Q: The target is nicotinamidase/pyrazinamidase from Mycobacterium tuberculosis.

Target sequence: MRALIIVDVQNDFCEGGSLAVTGGAALARAISDYLAEAADYHHVVATKDFHIDPGDHFSGTPDYSSSWPPHCVSGTPGADFHPSLDTSAIEAVFYKGAYTGAYSGFEGVDENGTPLLNWLRQRGVDEVDVVGIATDHCVRQTAEDAVRNGLATRVLVDLTAGVSADTTVAALEEMRTASVELVCSS

Starting minibinder: RRRKRYTFDELLAMLKEFAKERGVEMTEEDFEELLSEVLFDGSGEYPLVPLDNVFALVIVEYDARQRRRR

Folding the sequences together gives this model.
């Protein structure tokens, strides 16, 4: 079984958000178009950063490495999916970072407390494609964790948005070394 | 909207500028070969998507090939 994992396509990571990634809004639309036109998955899931009190993950003077401005705060519009993302195909959402800084989607749990890996294995998923925000952060860590957990893993690079070109190149090199397959959706 | 309308030559010019900005040098033939392999679709028209990541993938593939030659 093959699943699509849509990582953190949320308002705070898109234009106008507290931790905006250039191209995030266009990416949300591109993922929606891909789902409507070309995607052929047994399962589609999404992850969300969803912070209640993540401690030092938030800072008024962030270093943008281990600390960040407040973002994806529970109950705020910043934590909502971007409106250009069509959520109609998403079967489950995995929430991460309530009380920690969390990056990988595999740190997330669904509404019943089921971890993403357990949810996938219960459905016989052994192959995953990863899309979303950001190529060089949460996407990278989600893809690498998927490989570490024995999933055949692809990142659809043209359906991700990175924080910067240089960190994106470095992240793609790291993912390739970690046995993540890097492809384009078309 | 509809199908995006970059030609291969337009993408190639954009890739060359992306590589130049990062100090990456490769031959015209390498640019063409790697871009066509990354896109996989030789159709001649390509979607309008966030292209920096596609070009970043070309750079990663080029660097991987250079390591194998050593």
């Amino acid at each position: 079984m093959r699943a699509l994992i849509i990582v953190d396509v949320q308002n705070d990571f898109c234009e106008g958000g507290s931790l905006a990634v250039t191209g995030g809004a266009a990416l949300a639309r591109a993922i929606s178009d891909y789902l409507a036109e070309a995607a052929d998955y047994h399962h589609v899931v999404a992850t969300k950063d969803f912070h209640i009190d993540p401690g030092d993950h938030f800072s008024g003077t962030p270093d943008y490495s281990s600390s960040w401005p407040p973002h994806c705060v529970s109950g705020t519009p910043g934590a909502d999916f971007h409106p250009s993302l069509d959520t109609s195909a998403i079967e489950a959402v995995f929430y991460k970072g309530a009380y920690t800084g969390a990056y990988s989607g595999f740190e997330g749990v669904d509404e019943n407390g089921t971890p993403l890996l357990n949810w996938l294995r219960q459905r016989g998923v052994d192959e995953v494609d990863v899309v979303g925000i950001a190529t060089d952060h949460c996407v990278r860590q989600t893809a690498e964790d998927a490989v570490r957990n024995g999933l055949a893993t692809r990142v659809l690079v043209d359906l991700t948005a990175g924080v910067s070109a240089d960190t994106t190149v470095a992240a793609l090199e790291e993912m390739r070394t970690a046995s993540v397959e890097l492809v384009c959706s078309s | 909207r509809r199908r995006k309308r970059y030609t291969f030559d337009e993408l190639l010019a954009m890739l060359k500028e992306f590589a130049k900005e990062r100090g990456v040098e490769m031959t015209e033939e390498d640019f063409e070969e790697l871009l066509s392999e990354v896109l996989f679709d030789g159709s001649g028209e390509y979607p309008l998507v966030p292209l920096d990541n596609v070009f970043a993938l070309v750079i990663v593939e080029y660097d991987a090939r250079q390591r194998r030659r050593r």

A: Every structure and outcome here is a computational prediction, not a measurement.

Q: In round one, what comes of changing the binder's asparagine 53 to tryptophan and valine 60 to asparagine?

A: The pair scores far below the starting design, which remains the parent. In binder helix 3, Asn53 hydrogen-bonds to target Thr135 and Thr160, while Val60 rests against target Val169, Leu172 and Glu173. The mutant cannot be placed reliably; excess bulk or lost hydrophobic contact could be responsible.

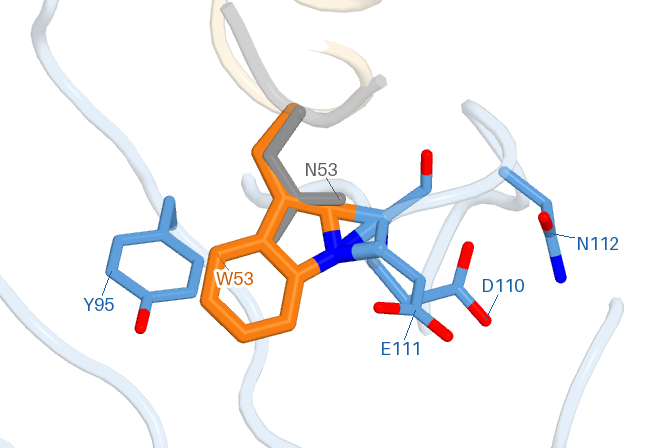
Asparagine 53 to tryptophan, old binder overlaid on the new pose, with the old side chain gray, the new orange, and target Tyr95 and Asp110 to Asn112 blue. Throughout, dashed lines are the polar contacts of just the one model drawn; the description keeps to bonds found in a majority of the models.

Q: What about arginine 22 to isoleucine with phenylalanine 40 to histidine?

A: They score level with the parent, which stays. Position 22 trades a salt bridge to target Asp166 for contact with target Ala165, and His40 has no stable partner. Packing gained elsewhere may offset the losses.

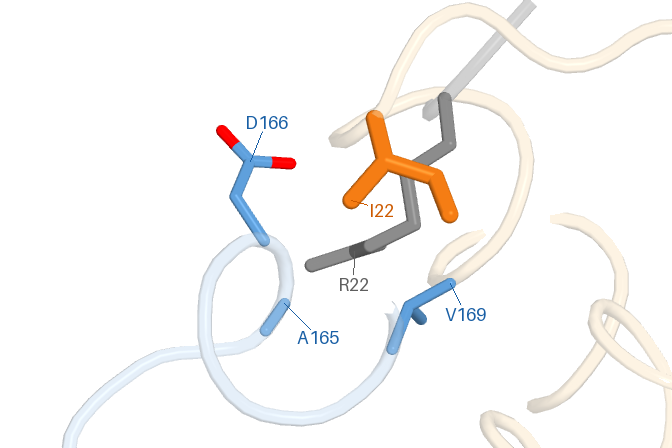
Arginine 22 to isoleucine, with target Ala165, Asp166 and Val169.

Q: And valine 49 to proline, proline 50 to valine and asparagine 53 to glutamine?

A: This combination is predicted to boost binding and becomes the parent. Pro49 settles against target Gly23 and Ala26, while Val50 remains peripheral. Gln53 retains hydrogen bonds to target Thr135 and Thr160 and now reaches the target's Gly162 backbone. The longer amide and rearranged loop could both contribute.

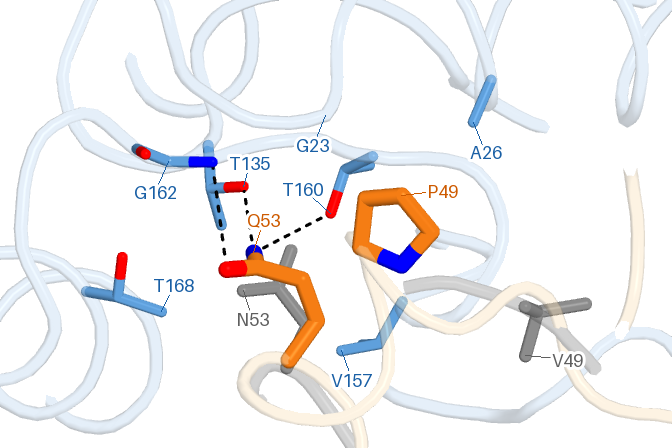
Asparagine 53 to glutamine and valine 49 to proline, with target Gly23, Ala26, Thr135, Thr160 and Gly162.

Q: How does arginine 22 to isoleucine fare with phenylalanine 40 to tyrosine?

A: The pair is computed to be strongly unfavorable and is dropped. The parent uses these positions to contact target Asp166 and Ser186, but the mutant has no dependable pose to explain the decline.

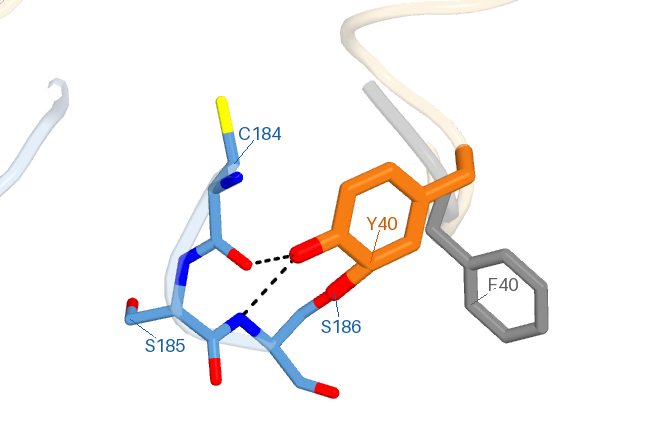
Phenylalanine 40 to tyrosine, with target Cys184, Ser185 and Ser186.

Q: What of arginine 22 to lysine and proline 49 to methionine?

A: The design scores below the parent and is set aside. Lys22 preserves the salt bridge to target Asp166, but Met49 leaves target Gly23 and Ala26, making the lost proline the likelier cause.

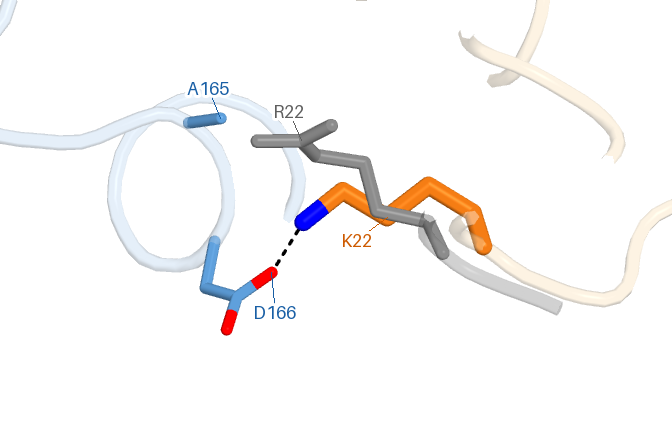
Arginine 22 to lysine, with target Ala165 and Asp166.

Q: Arginine 3 to histidine, phenylalanine 40 to leucine and leucine 57 to phenylalanine?

A: Together they are predicted to diminish binding, so the parent stands. Position 3 loses its salt bridge to target Asp33, though binder Arg1 takes it over. Leu40 still meets target Ser186, and Phe57 adds target Cys184. These contacts leave the result unexplained.

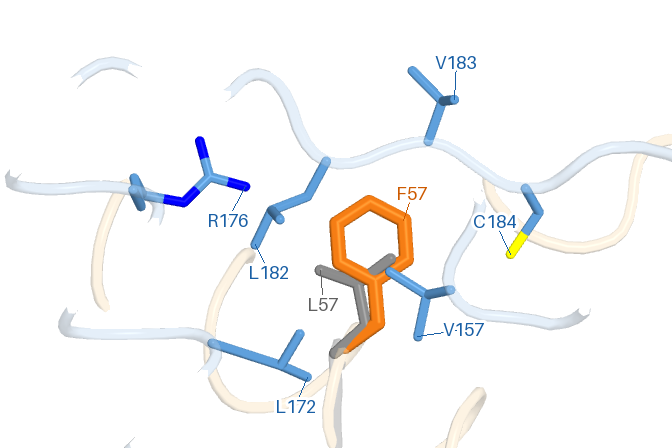
Leucine 57 to phenylalanine, with target Val157, Leu182, Val183 and Cys184.

Q: What happens with arginine 3 to leucine and serine 43 to glutamate?

A: This round scores above the parent, and both mutations carry forward. Leu3 exchanges the salt bridge to target Asp33 for packing against target Ala26 and Ala30, whose methyl groups plausibly suit a nonpolar partner. Position 43 makes no lasting contact either way, though its charge could matter.

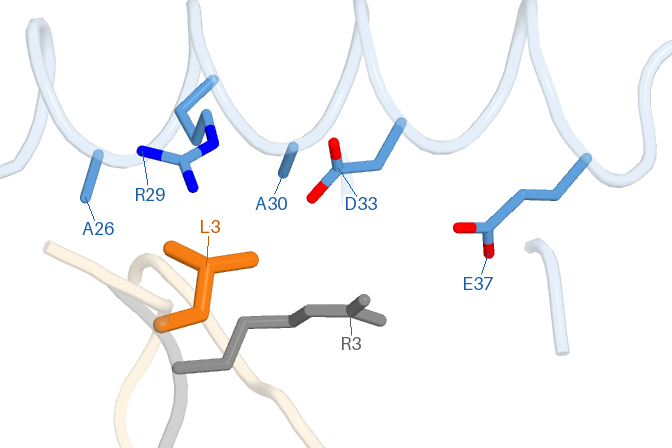
Arginine 3 to leucine, with target Ala26, Arg29, Ala30 and Asp33.

Q: And arginine 22 to glutamine, proline 49 to methionine and valine 60 to arginine?

A: They are predicted to diminish binding sharply and are discarded. No trustworthy pose emerges. The changes endanger the salt bridge to target Asp166 and packing at target Ala26, Ala30 and Leu172 all at once, so blame cannot be assigned.

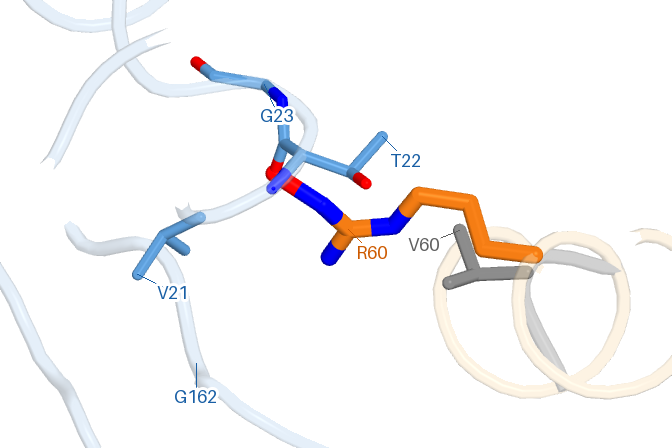
Valine 60 to arginine, old binder overlaid on the new pose, with target Val21, Thr22, Gly23 and Gly162.

Q: How about proline 49 to isoleucine with glutamine 53 to asparagine?

A: That is computed to be unfavorable, leaving the parent in place. Ile49 shifts from target Ala26 and Ala30 to Thr22 and Gly23. The shorter Asn53 regains its original backbone bonds but loses target Ala161, Gly162 and Thr168. Either shift might be costly.

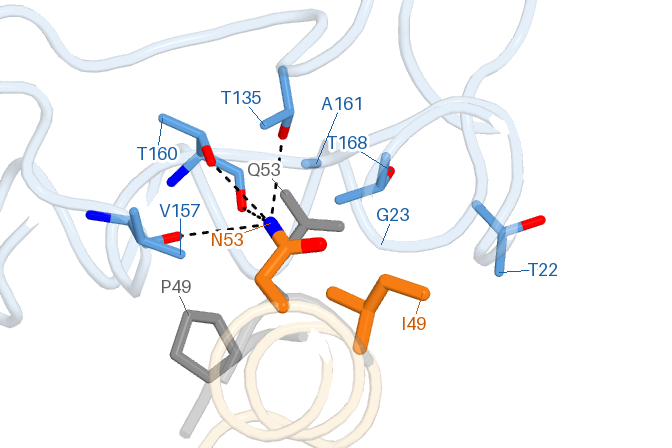
Glutamine 53 to asparagine and proline 49 to isoleucine, with target Thr22, Gly23, Thr135 and Thr160.

Q: Arginine 1 to glutamine and phenylalanine 40 to tyrosine?

A: Predicted binding hardly moves, and neither is kept. Position 1 only grazes the target, and Tyr40 lets go of target Ser186. Tyrosine is tolerated here, so round four's decline may depend on context.

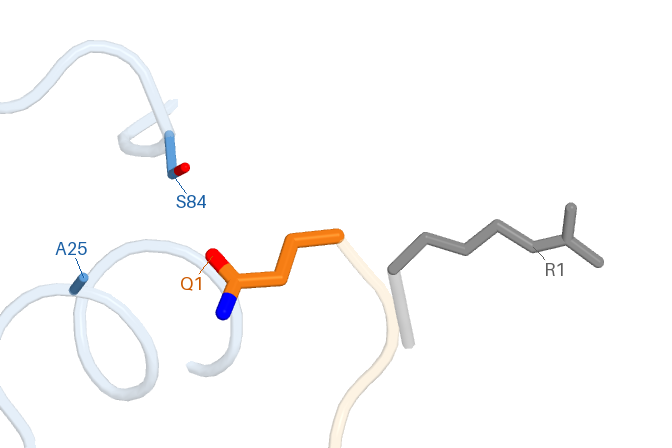
Arginine 1 to glutamine, with target Ala25 and Ser84.

Q: What do arginine 1 to glutamate and aspartate 41 to leucine do?

A: They are computed to be neutral, and the parent continues. Position 1 merely brushes target Arg29, perhaps too lightly for charge reversal to matter. Leu41 has no firm contact, although binder Leu39 picks up target Cys184 and Ser186.

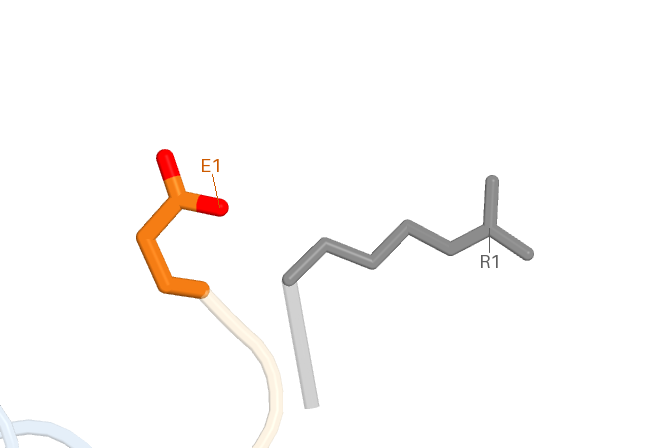
Arginine 1 to glutamate, with no target residue near enough to draw.

Q: What about proline 49 to asparagine, glutamine 53 to tyrosine and alanine 64 to tyrosine?

A: They score far below the parent and are not kept. The pose is unreliable. As in round one, an aromatic ring may fit poorly where an amide bonds to target Thr135 and Thr160. Losing Pro49's contact with target Ala26 and Ala30 could also contribute, as could enlarging Ala64 beside target Arg176.

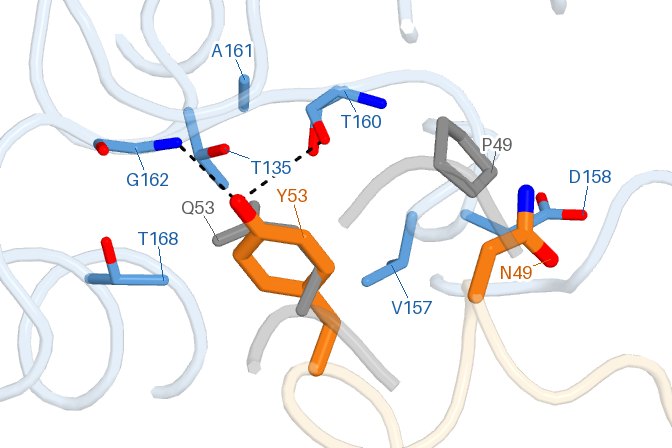
Glutamine 53 to tyrosine and proline 49 to asparagine, with target Thr135, Thr160 and Gly162.

Q: And aspartate 63 to arginine with glutamine 66 to glutamate?

A: The pair is computed to be favorable and forms the new parent. Asp63 puts a negative charge beside target Glu173, whereas Arg63 makes a salt bridge with it. Turning repulsion into attraction is the likely reason, although Glu66, which has no stable target partner, is not tested separately.

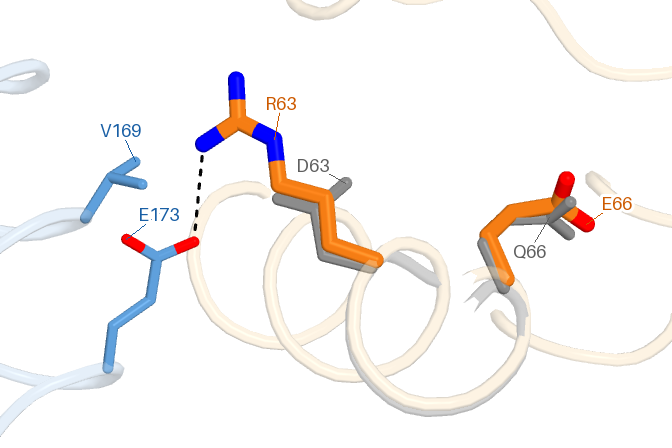
Aspartate 63 to arginine and glutamine 66 to glutamate, with target Val169 and Glu173.

Q: What comes of leucine 57 to tyrosine and arginine 68 to aspartate?

A: They score below the parent and are dropped. Tyr57 adds a hydrogen bond to the target's Leu182 backbone, and Asp68 removes repulsion with target Arg176. However, binder Leu3, Asp41 and Pro49 lose contacts, suggesting that the larger ring may shift the binder.

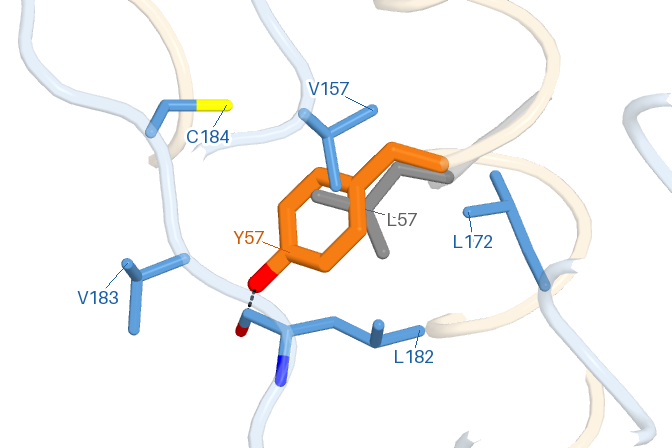
Leucine 57 to tyrosine, with target Val157, Leu182 and Cys184.

Q: Arginine 22 to glutamine and phenylalanine 31 to arginine?

A: Predicted binding is about the same, so the parent stays. Gln22 hydrogen-bonds to target Asp166, perhaps standing in for the salt bridge, while position 31 remains unengaged.

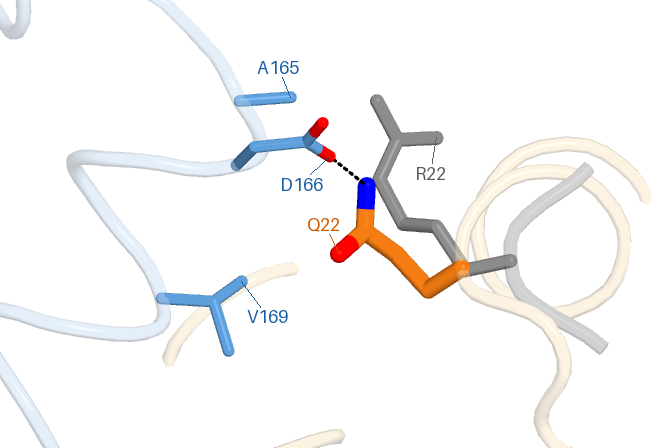
Arginine 22 to glutamine, with target Ala165, Asp166 and Val169.

Q: How do phenylalanine 40 to glycine, aspartate 41 to serine and tyrosine 62 to phenylalanine fare?

A: They score on a par with the parent and are not adopted. Contact with target Ser186 disappears, apparently at little cost, and position 62 has no regular partner in either design.

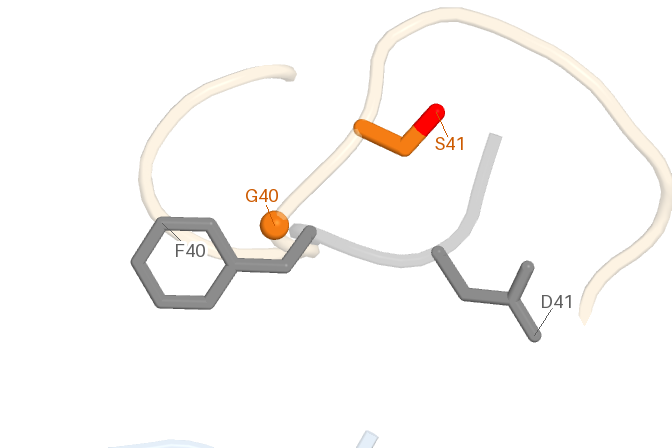
Aspartate 41 to serine and phenylalanine 40 to glycine, overlaid, with no target residue near enough to draw.

Q: And leucine 39 to tyrosine with leucine 57 to valine?

A: These are predicted to diminish binding greatly, and the parent holds. Leu39 only skims the target, whereas Leu57 nestles against target Val157 and Leu182. Valine may be too short, but no reliable pose confirms this.

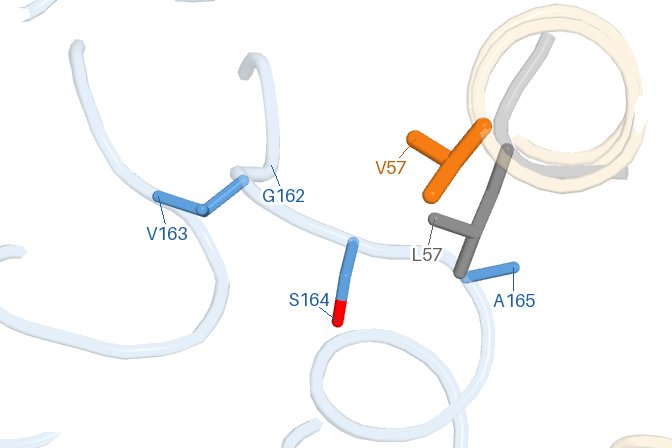
Leucine 57 to valine, old binder overlaid on the new pose, with target Gly162 to Ala165.

Q: What of arginine 22 to leucine and proline 49 to valine?

A: The pair is computed to be unfavorable and is left out. Leu22 cannot form the salt bridge to target Asp166, Val49 loses target Leu27 and Ala30, and binder Leu3 comes away from that same helix. Loosening this patch may explain the result.

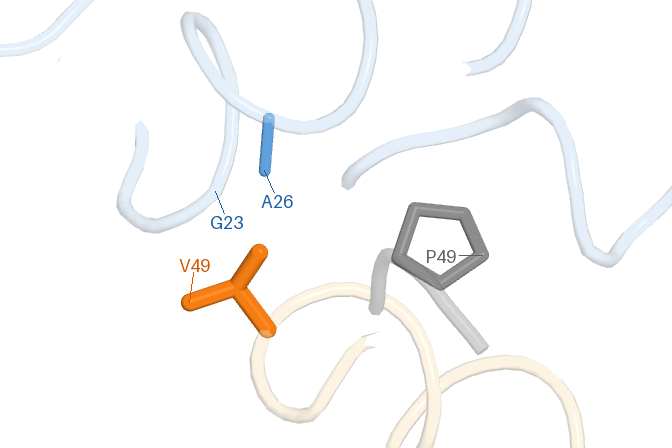
Proline 49 to valine, old binder overlaid on the new pose, with target Gly23 and Ala26.

Q: Which design is best overall?

A: The one carrying Leu3, Glu43, Pro49, Val50, Gln53, Arg63 and Glu66. It scores far above the start, with moderate confidence in its modelled interface.

Its sequence: RRLKRYTFDELLAMLKEFAKERGVEMTEEDFEELLSEVLFDGEGEYPLPVLDQVFALVIVEYRARERRRR

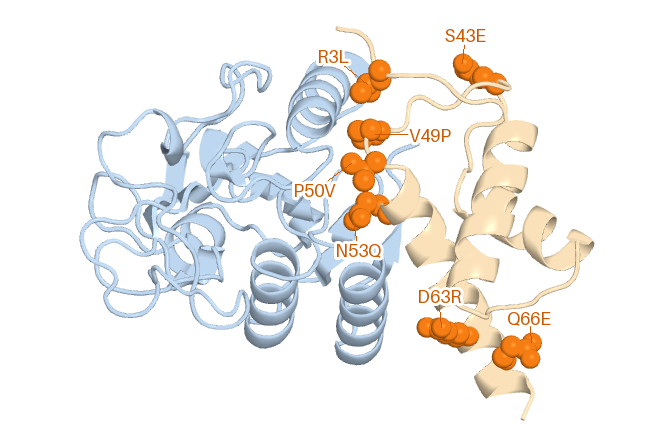
The final complex, target pale blue and binder pale orange, with mutated side chains as orange spheres.

Q: What does this target want from a binder?

A: The predictions favor a helix presenting Gln53 to target Thr135, Thr160 and Gly162, with aliphatic Leu57 against target Val157 and Leu182, and Val60 against target Leu172. Complementary charges flank these: binder Glu61 faces target Arg176, and binder Arg63 faces target Glu173. Binder Leu3 and Pro49 cover the patch around target Ala26 and Ala30, while binder positions 1, 40 and 41 seem more permissive.

The predictions disfavor designs with aromatics at 53 or 57, a shorter residue at 57, polar residues at 60, an acid at 63, or a replacement for Pro49. Because the mutations come in groups, each preference remains an inference.